Nanobody designs against a ketosteroid isomerase-like protein

The target is a ketosteroid isomerase-like protein from Actinomycetes: MDVGDIEKTVRAVYEAFNTADGARLDELFADEVVMVVPGATAVSGTFEGKAAVFAAFALMGELTGGTTRAEITRILTDASGAVVIAVDHATRHGRDVMAGYADVFDIEDGRVRRLQVYPADPAAMADFWR

The starting nanobody, numbered sequentially along the chain: QVQLQESGGGLVMTGGSLRLSCAVSGRFYGDYLLAWFRQAPGKEREFVSGMTWLGGDTYSADSVKDRFTISRDKTKNTVYLQMNSLKPEDTAVYYCAARAAYDLSGIPPPEDFKYWGQGTQVTVSS

In silico complex, binder last:
Amino acid sequence: MDVGDIEKTVRAVYEAFNTADGARLDELFADEVVMVVPGATAVSGTFEGKAAVFAAFALMGELTGGTTRAEITRILTDASGAVVIAVDHATRHGRDVMAGYADVFDIEDGRVRRLQVYPADPAAMADFWR
Amino acid sequence: QVQLQESGGGLVMTGGSLRLSCAVSGRFYGDYLLAWFRQAPGKEREFVSGMTWLGGDTYSADSVKDRFTISRDKTKNTVYLQMNSLKPEDTAVYYCAARAAYDLSGIPPPEDFKYWGQGTQVTVSS
């Protein structure tokens, strides 16, 4: 794929997530997608297939009361995917929380085929989802 | 915030049909289970039928699975319950409810549903 098309797809994923646009997320993810969220948080796991991934996204929305938002700080792309440096923000029980991470995307035909999350600080990420 | 509004209830004769609608508005992060519950006078709310909004997986109580069909129209943001071969025991207030579609190994009880509509009355007469 063209590198510009990869970046557009990745930005569209974050925009759809940040605006809770589930229909757009459905278009942007492959049916056989795999998402890996490491750690022992409420949202951690290996999610195989679109149904499992979208169940995890719904849980993220429920746990944060719809306040979860990912802020991109940098995107690095090649012909098959991207590495995104980002920070999640949310308000949980009246407290503002944030956690930094990298998302590593494999993109095929304008759709996310694989997403691997790398927390910048696992303790901060665990606290974000506690 | 998810908001749900039911419509389509009414009076119908035994053996007749009705289609209930649940208009869904608000924002969806991922997939949600949209479900119909019903409550007859003096009874607890009971699960009728449900489906995941994006995935389209359907679930129905054994008592209605041969007669009721759940579907959705994503263009209209609406979930439907087609009720055929209605019986007097189907008389109840029907509620649309929603919850996040995680951990659906069984039918979640009503207390697991965060969002509820106001209900629509269905009366099946002899």

All structures and effects described here come from a prediction model and may not reflect real binding.

The first design applies Y29Q/G30F/Y115K to the starting nanobody, the initial reference. Binder Tyr29 lies against target Phe17, Ala20, Gly61, Gly66 and Thr68, Gly30 grazes target Phe54, Phe57 and Ala58, and Tyr115 brushes target Glu62. Under these edits, predicted affinity drops sharply. The model cannot place the binder reliably; losing the ring at 29 and crowding position 30 are both plausible causes.

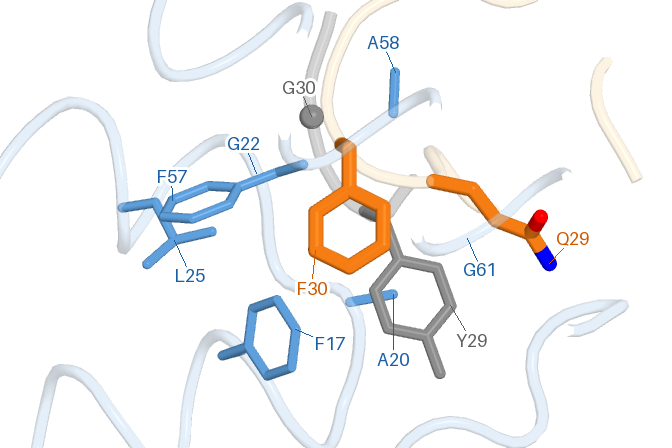
Y29Q and G30F near target Phe17, Ala20 and Phe57, with old side chains gray, new ones orange and target residues blue. Here and below, any dashes link polar atoms that lie close in one sampled model; the text goes by what most predictions agree on, which may be fewer bonds.

In F28A/Y102F/K114N, the outgoing Phe28 makes backbone hydrogen bonds with target Ala20 and Gly22, Tyr102 rests on target Ala55 and Leu59, and Lys114 forms a salt bridge with target Glu62. The variant is dropped, with far worse predicted binding. Its position is uncertain, and the missing positive charge is only one possible reason.

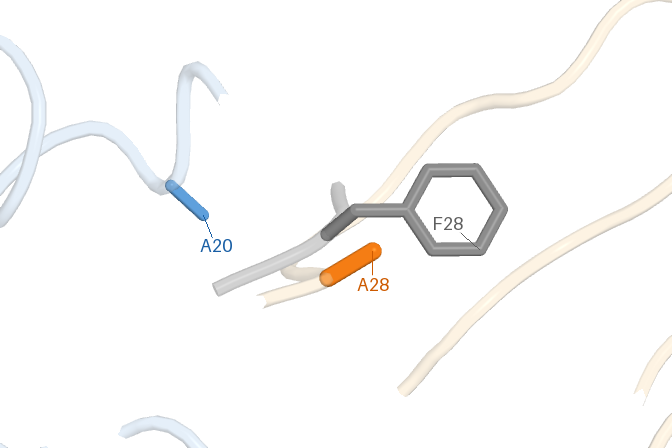
F28A beside target Ala20.

Y102V changes only the tyrosine on target Ala55 and Leu59. Compared with the reference, this binder shows a large predicted loss of affinity. No dependable complex emerges, suggesting that the starting design needs the ring's reach to this helix.

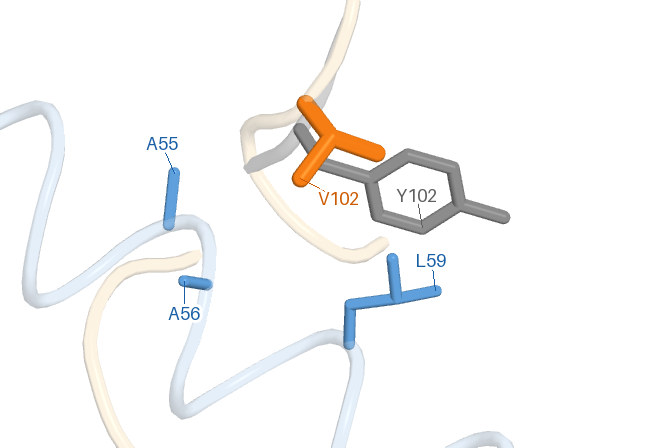
Y102V beside target Ala55, Ala56 and Leu59.

G55L/G106R replaces glycines in CDR2 and CDR3, neither in lasting contact with the target. The variant's predicted affinity comes out ahead, and it becomes the reference. Leu55 settles against target Lys50, Ala51 and Phe54, while Arg106 stays clear. Binder Tyr29 gains a backbone hydrogen bond with target Ala58, and Phe28 loses its bond with target Gly22. The added hydrophobic contact is the likelier benefit, though it is not tested alone.

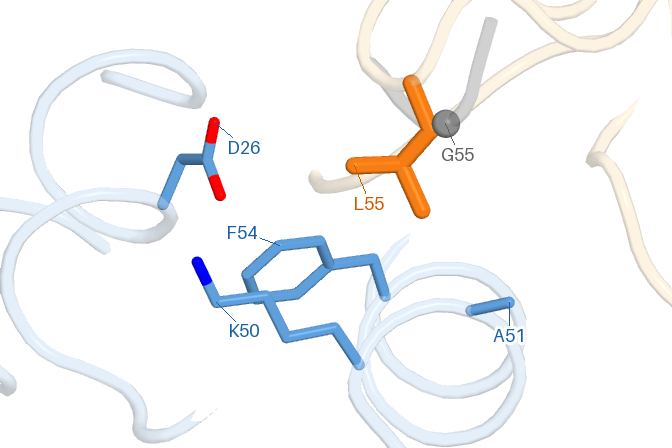
G55L beside target Lys50, Ala51 and Phe54.

F28L replaces a ring that now only skims target Ala20 and Gly22. The variant is predicted to bind tighter than the reference and takes its place. Leu28 merely grazes Ala20, so the contacts do not explain the gain.

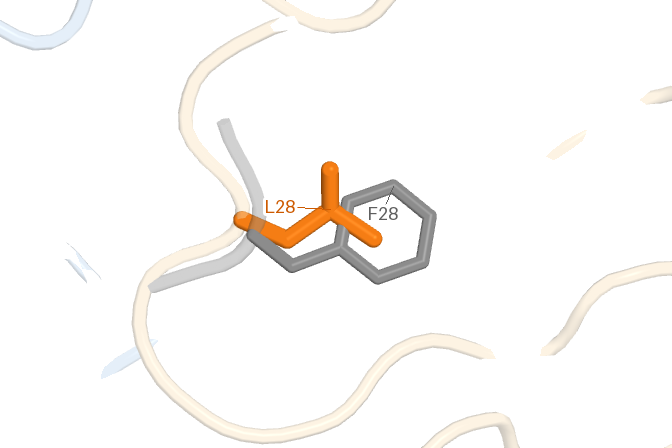
F28L, with no target residue close enough to be drawn.

D31L/L55D/K114H alters Asp31, which lies on target Phe54 and shares a backbone hydrogen bond with it, Leu55 on the same helix, and Lys114, now just brushing target Glu62. This sequence is expected to bind much more loosely. The model finds no convincing placement; aspartate at 55 may be a poor partner for the largely nonpolar surface leucine covers.

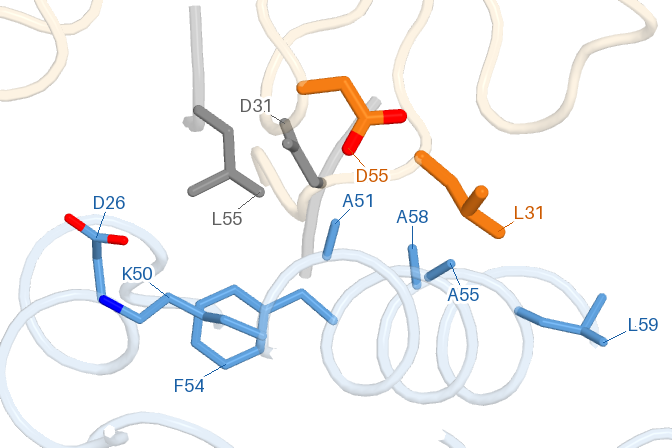
D31L and L55D near target Lys50, Ala51 and Phe54.

The next design is L28I/Y29W/Y115P. Leu28 grazes target Ala20, Tyr29 hydrogen-bonds to the backbone of target Ala58, Gly66 and Thr68, and Tyr115 now touches and hydrogen-bonds to target Glu62. Under these edits, computed affinity falls steeply. Ile28 remains peripheral, and Trp29 occupies the tyrosine's site, reaching target Phe57, without those hydrogen bonds. Pro115 leaves the interface, and binder Tyr32 also loses its bond to Glu62. The missing polar contacts probably contribute.

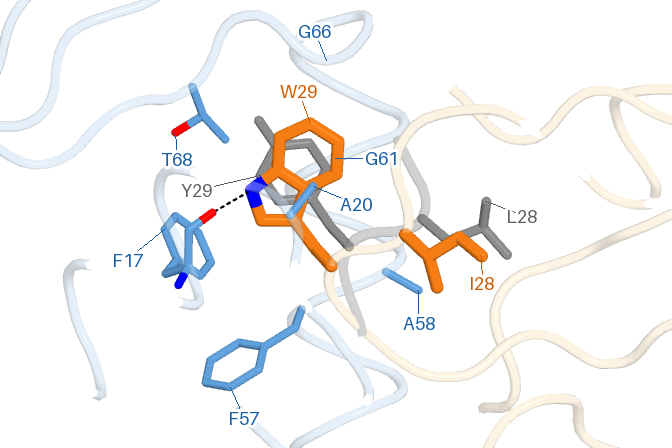
Y29W and L28I near target Phe17, Ala20, Gly66 and Thr68.

L28F/Y29W edits the same leucine by target Ala20 and tyrosine by target Gly66 and Thr68, leaving Tyr115 alone. The variant is set aside, with worse predicted binding. Phe28 touches only lightly, Trp29 trades the tyrosine's hydrogen bonds for one to the backbone of target Phe17, and binder Asp31 no longer rests on target Phe54. Tyrosine may fit better, but restoring Phe28 could itself explain the loss, since F28L helps on its own.

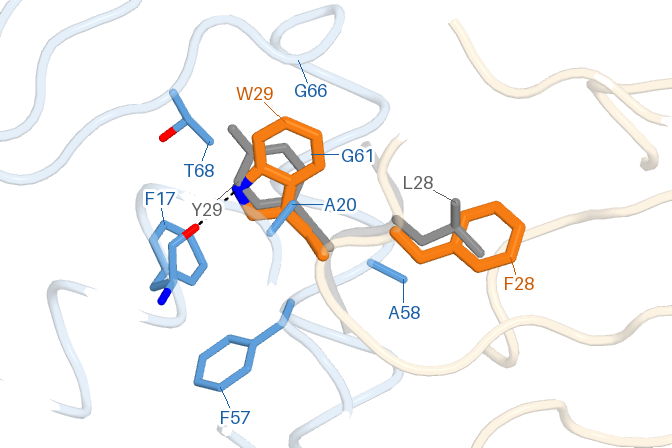
Y29W and L28F near target Phe17, Ala20, Gly66 and Thr68.

D31S/Y102A/Y115V shrinks Asp31 on target Phe54, Tyr102, now only skimming target Ala55, and Tyr115 at target Glu62. Relative to the reference, this binder shows a large computed loss of affinity. Its placement is unreliable, perhaps because it gives up contact at several points along one helix.

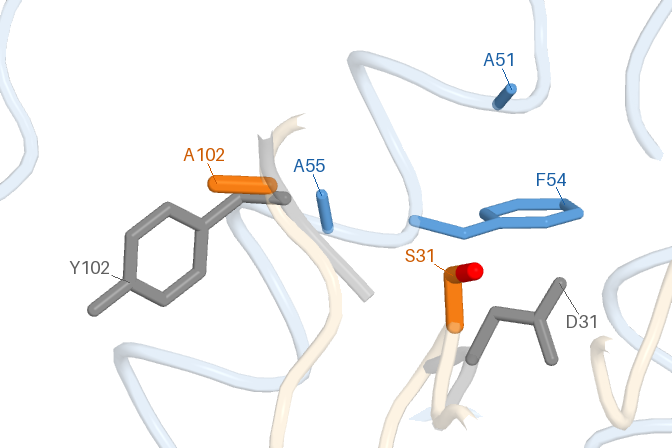
D31S and Y102A near target Ala51, Phe54 and Ala55.

L54I/Y102V/S105R changes Leu54, which touches target Gly22 and Phe54, Tyr102 by target Ala55, and Ser105, which has no stable contact. Predicted affinity comes out ahead, making this the reference. Ile54 additionally reaches target Asp26, Val102 sits against Ala55, and Arg105 stays off the target. Y102V is costly in the starting design but accommodated here, possibly because the binder now leans on CDR2 and less on that tyrosine. No single edit can be credited.

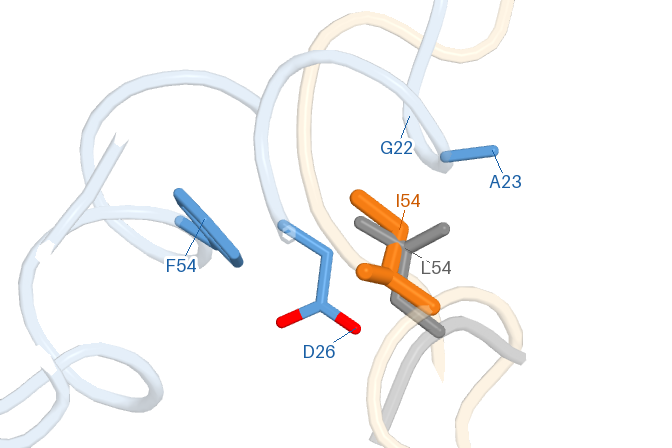
L54I beside target Gly22, Ala23, Asp26 and Phe54.

In L34M/R99V/A100P, Leu34 and Arg99 have no lasting target contact, while Ala100 rests on target Ala58. The variant is predicted to bind tighter and becomes the reference. Pro100 covers target Leu59 as well as Ala58, Met34 and Val99 stay out of contact, and binder Gln1 lets go of target Glu62, Gly65 and Gly66. Proline may supply nonpolar surface and stiffen CDR3, although the other edits could help indirectly.

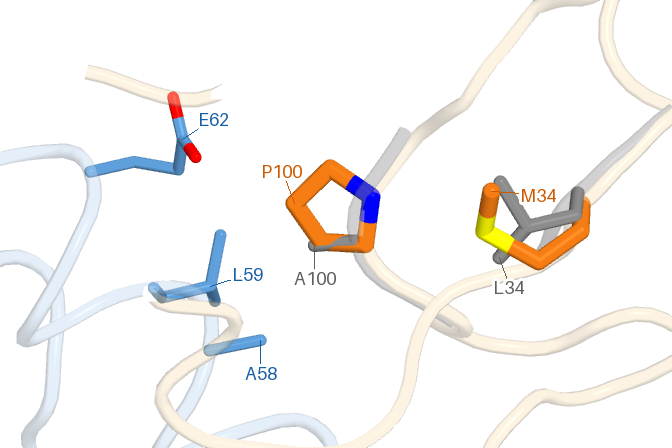
A100P and L34M near target Ala58, Leu59 and Glu62.

R27T replaces the arginine lying against target Ala20. The sequence is expected to bind far more loosely. The model has no firm position for it, so this modest-looking contact may matter: threonine lacks both arginine's reach and its charge toward an acidic target.

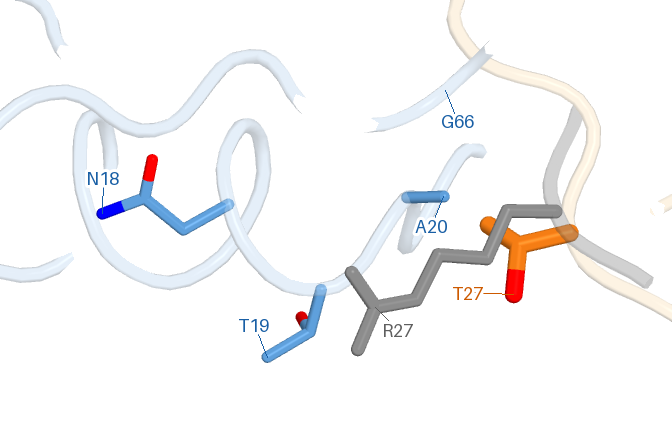
R27T near target Asn18, Thr19, Ala20 and Gly66, with the variant overlaid on the earlier design's pose.

V102W enlarges the valine, which now rests on target Leu59. Under this edit, predicted affinity goes down sharply. Trp102 still touches Leu59, but binder Pro100 loses that contact and meets target Glu62. The bulky ring may displace the loop in this version of CDR3.

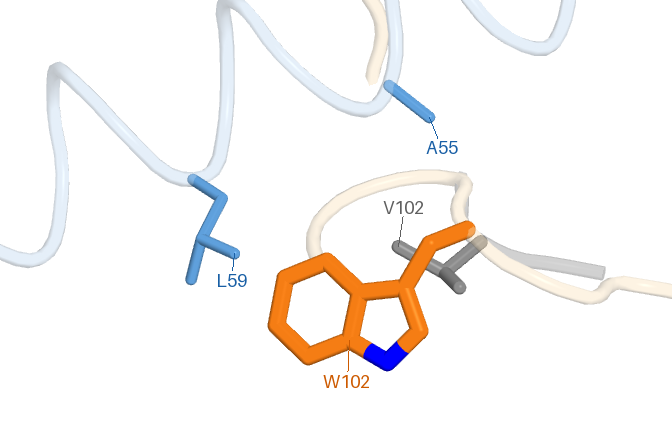
V102W beside target Ala55 and Leu59.

A101N replaces an alanine that lightly touches target Ala51 and Ala55. The variant is dropped, as its predicted binding is far worse. Asn101 only grazes Ala55, binder Pro100 leaves target Ala58 and Leu59, and Val102 also leaves Leu59. Binder Leu104 reaches target Ala51, while Pro100 touches target Glu62 and Lys114 forms a salt bridge with it. These additions apparently cannot offset the lost hydrophobic fit.

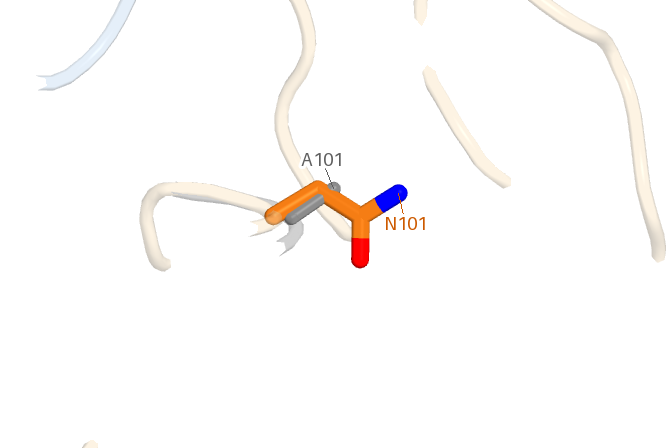
A101N, with no target residue close enough to be drawn.

Y29L/Y32G/P100T changes Tyr29 between target Phe17 and Thr68, Tyr32, which lies on target Ala58 and hydrogen-bonds to Glu62, and Pro100 on target Ala58 and Leu59. Against the reference, this binder shows a large predicted loss of affinity. No trustworthy complex forms in the model, plausibly because both tyrosines' rings and hydroxyls are gone.

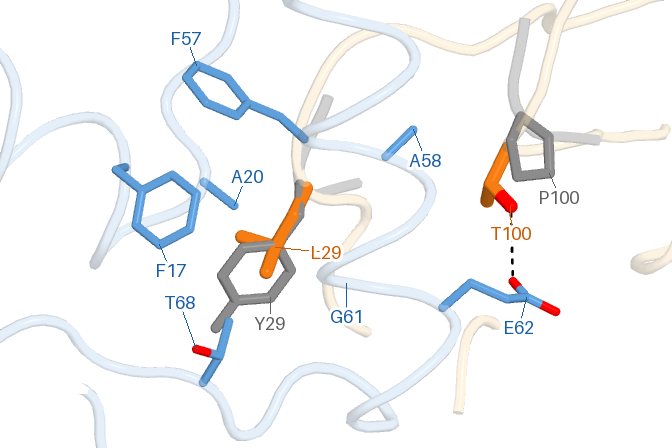
Y29L and P100T near target Phe17, Ala58 and Glu62.

D31E/L55D/P110E alters Asp31 on target Phe54, Leu55 on target Lys50, Ala51 and Phe54, and Pro110, which makes no stable contact. Computed affinity comes out far behind. The binder's position is unresolved, as in the earlier design containing L55D; lost hydrophobic contact and extra negative charge could both be responsible.

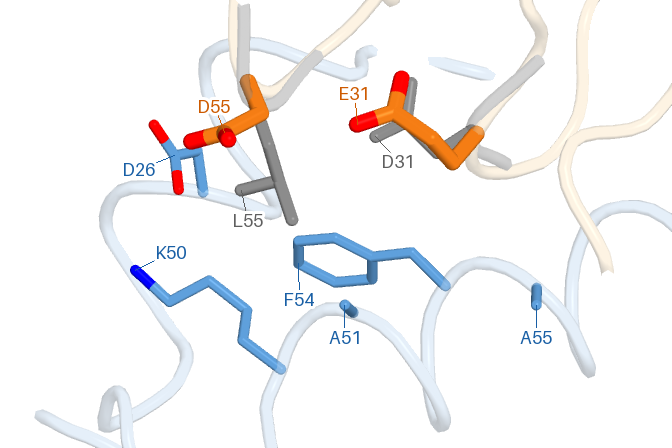
D31E and L55D near target Asp26, Lys50 and Phe54.

G30Y/Y32S replaces Gly30, which skims target Phe54, Phe57 and Ala58, and Tyr32 on target Ala58 and Glu62. The variant is predicted to bind much more weakly than the reference. It cannot be placed with certainty. There may be no room for a ring at 30, and serine is probably too short to stand in for Tyr32.

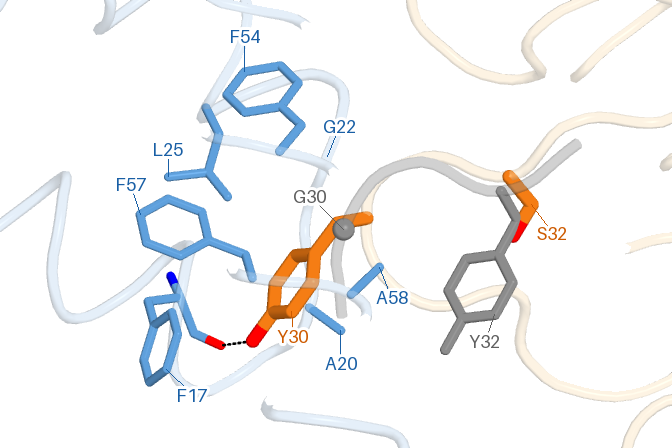
G30Y and Y32S near target Phe54, Phe57 and Ala58.

Y29G/D31T/A101P changes Tyr29 by target Phe17 and Gly66, Asp31 on target Phe54, and Ala101 near target Ala51 and Ala55. This sequence is expected to bind far more loosely. The model gives no reliable arrangement; removing Tyr29's broad contact is a likely contributor, though the other edits may also disturb their loops.

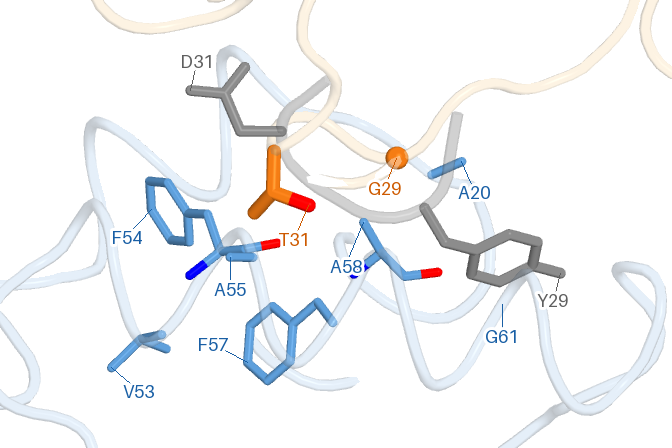
Y29G and D31T near target Ala20, Phe54 and Ala58, with the variant overlaid on the earlier design's pose.

The best design is the reference established by L34M/R99V/A100P, which also carries G55L/G106R, F28L and L54I/Y102V/S105R. Its interface is modelled with confidence, and its predicted binding is far better than the start's: QVQLQESGGGLVMTGGSLRLSCAVSGRLYGDYLMAWFRQAPGKEREFVSGMTWILGDTYSADSVKDRFTISRDKTKNTVYLQMNSLKPEDTAVYYCAAVPAVDLRRIPPPEDFKYWGQGTQVTVSS

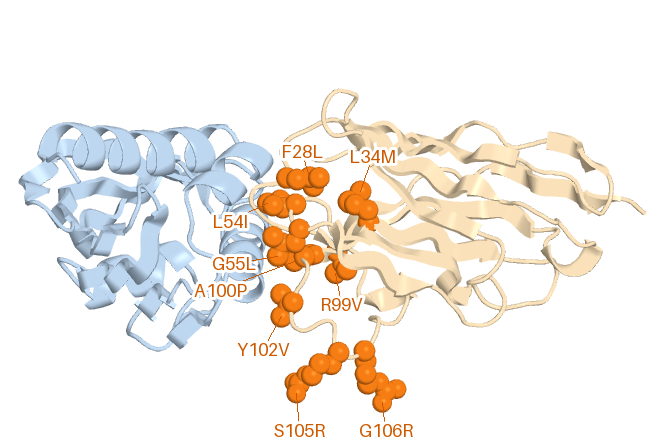
The whole final complex, with the target pale blue, the binder pale orange and side chains that differ from the start as orange spheres.

For this target, the predictions favor nonpolar contact along the helix from Lys50 to Glu62, supported by tyrosine hydrogen bonds. On the binder, they favor Tyr29 against target Phe17 and bonded to the backbone of Gly66 and Thr68, Tyr32 and Tyr115 bonded to target Glu62, and Asp31 on target Phe54, though these positions are only edited in combination. Aliphatic Ile54 and Leu55 suit the surface around target Phe54, and compact Pro100 and Val102 suit the Ala58 and Leu59 patch, with valine depending on the accompanying edits. Single edits support keeping Arg27, Leu28 and Ala101.

The predictions argue against threonine at binder position 27, asparagine at 101 and tryptophan at 102. Less directly, they disfavor replacing Tyr29, Tyr32 or Tyr115, putting a ring at 30, or placing aspartate at 55.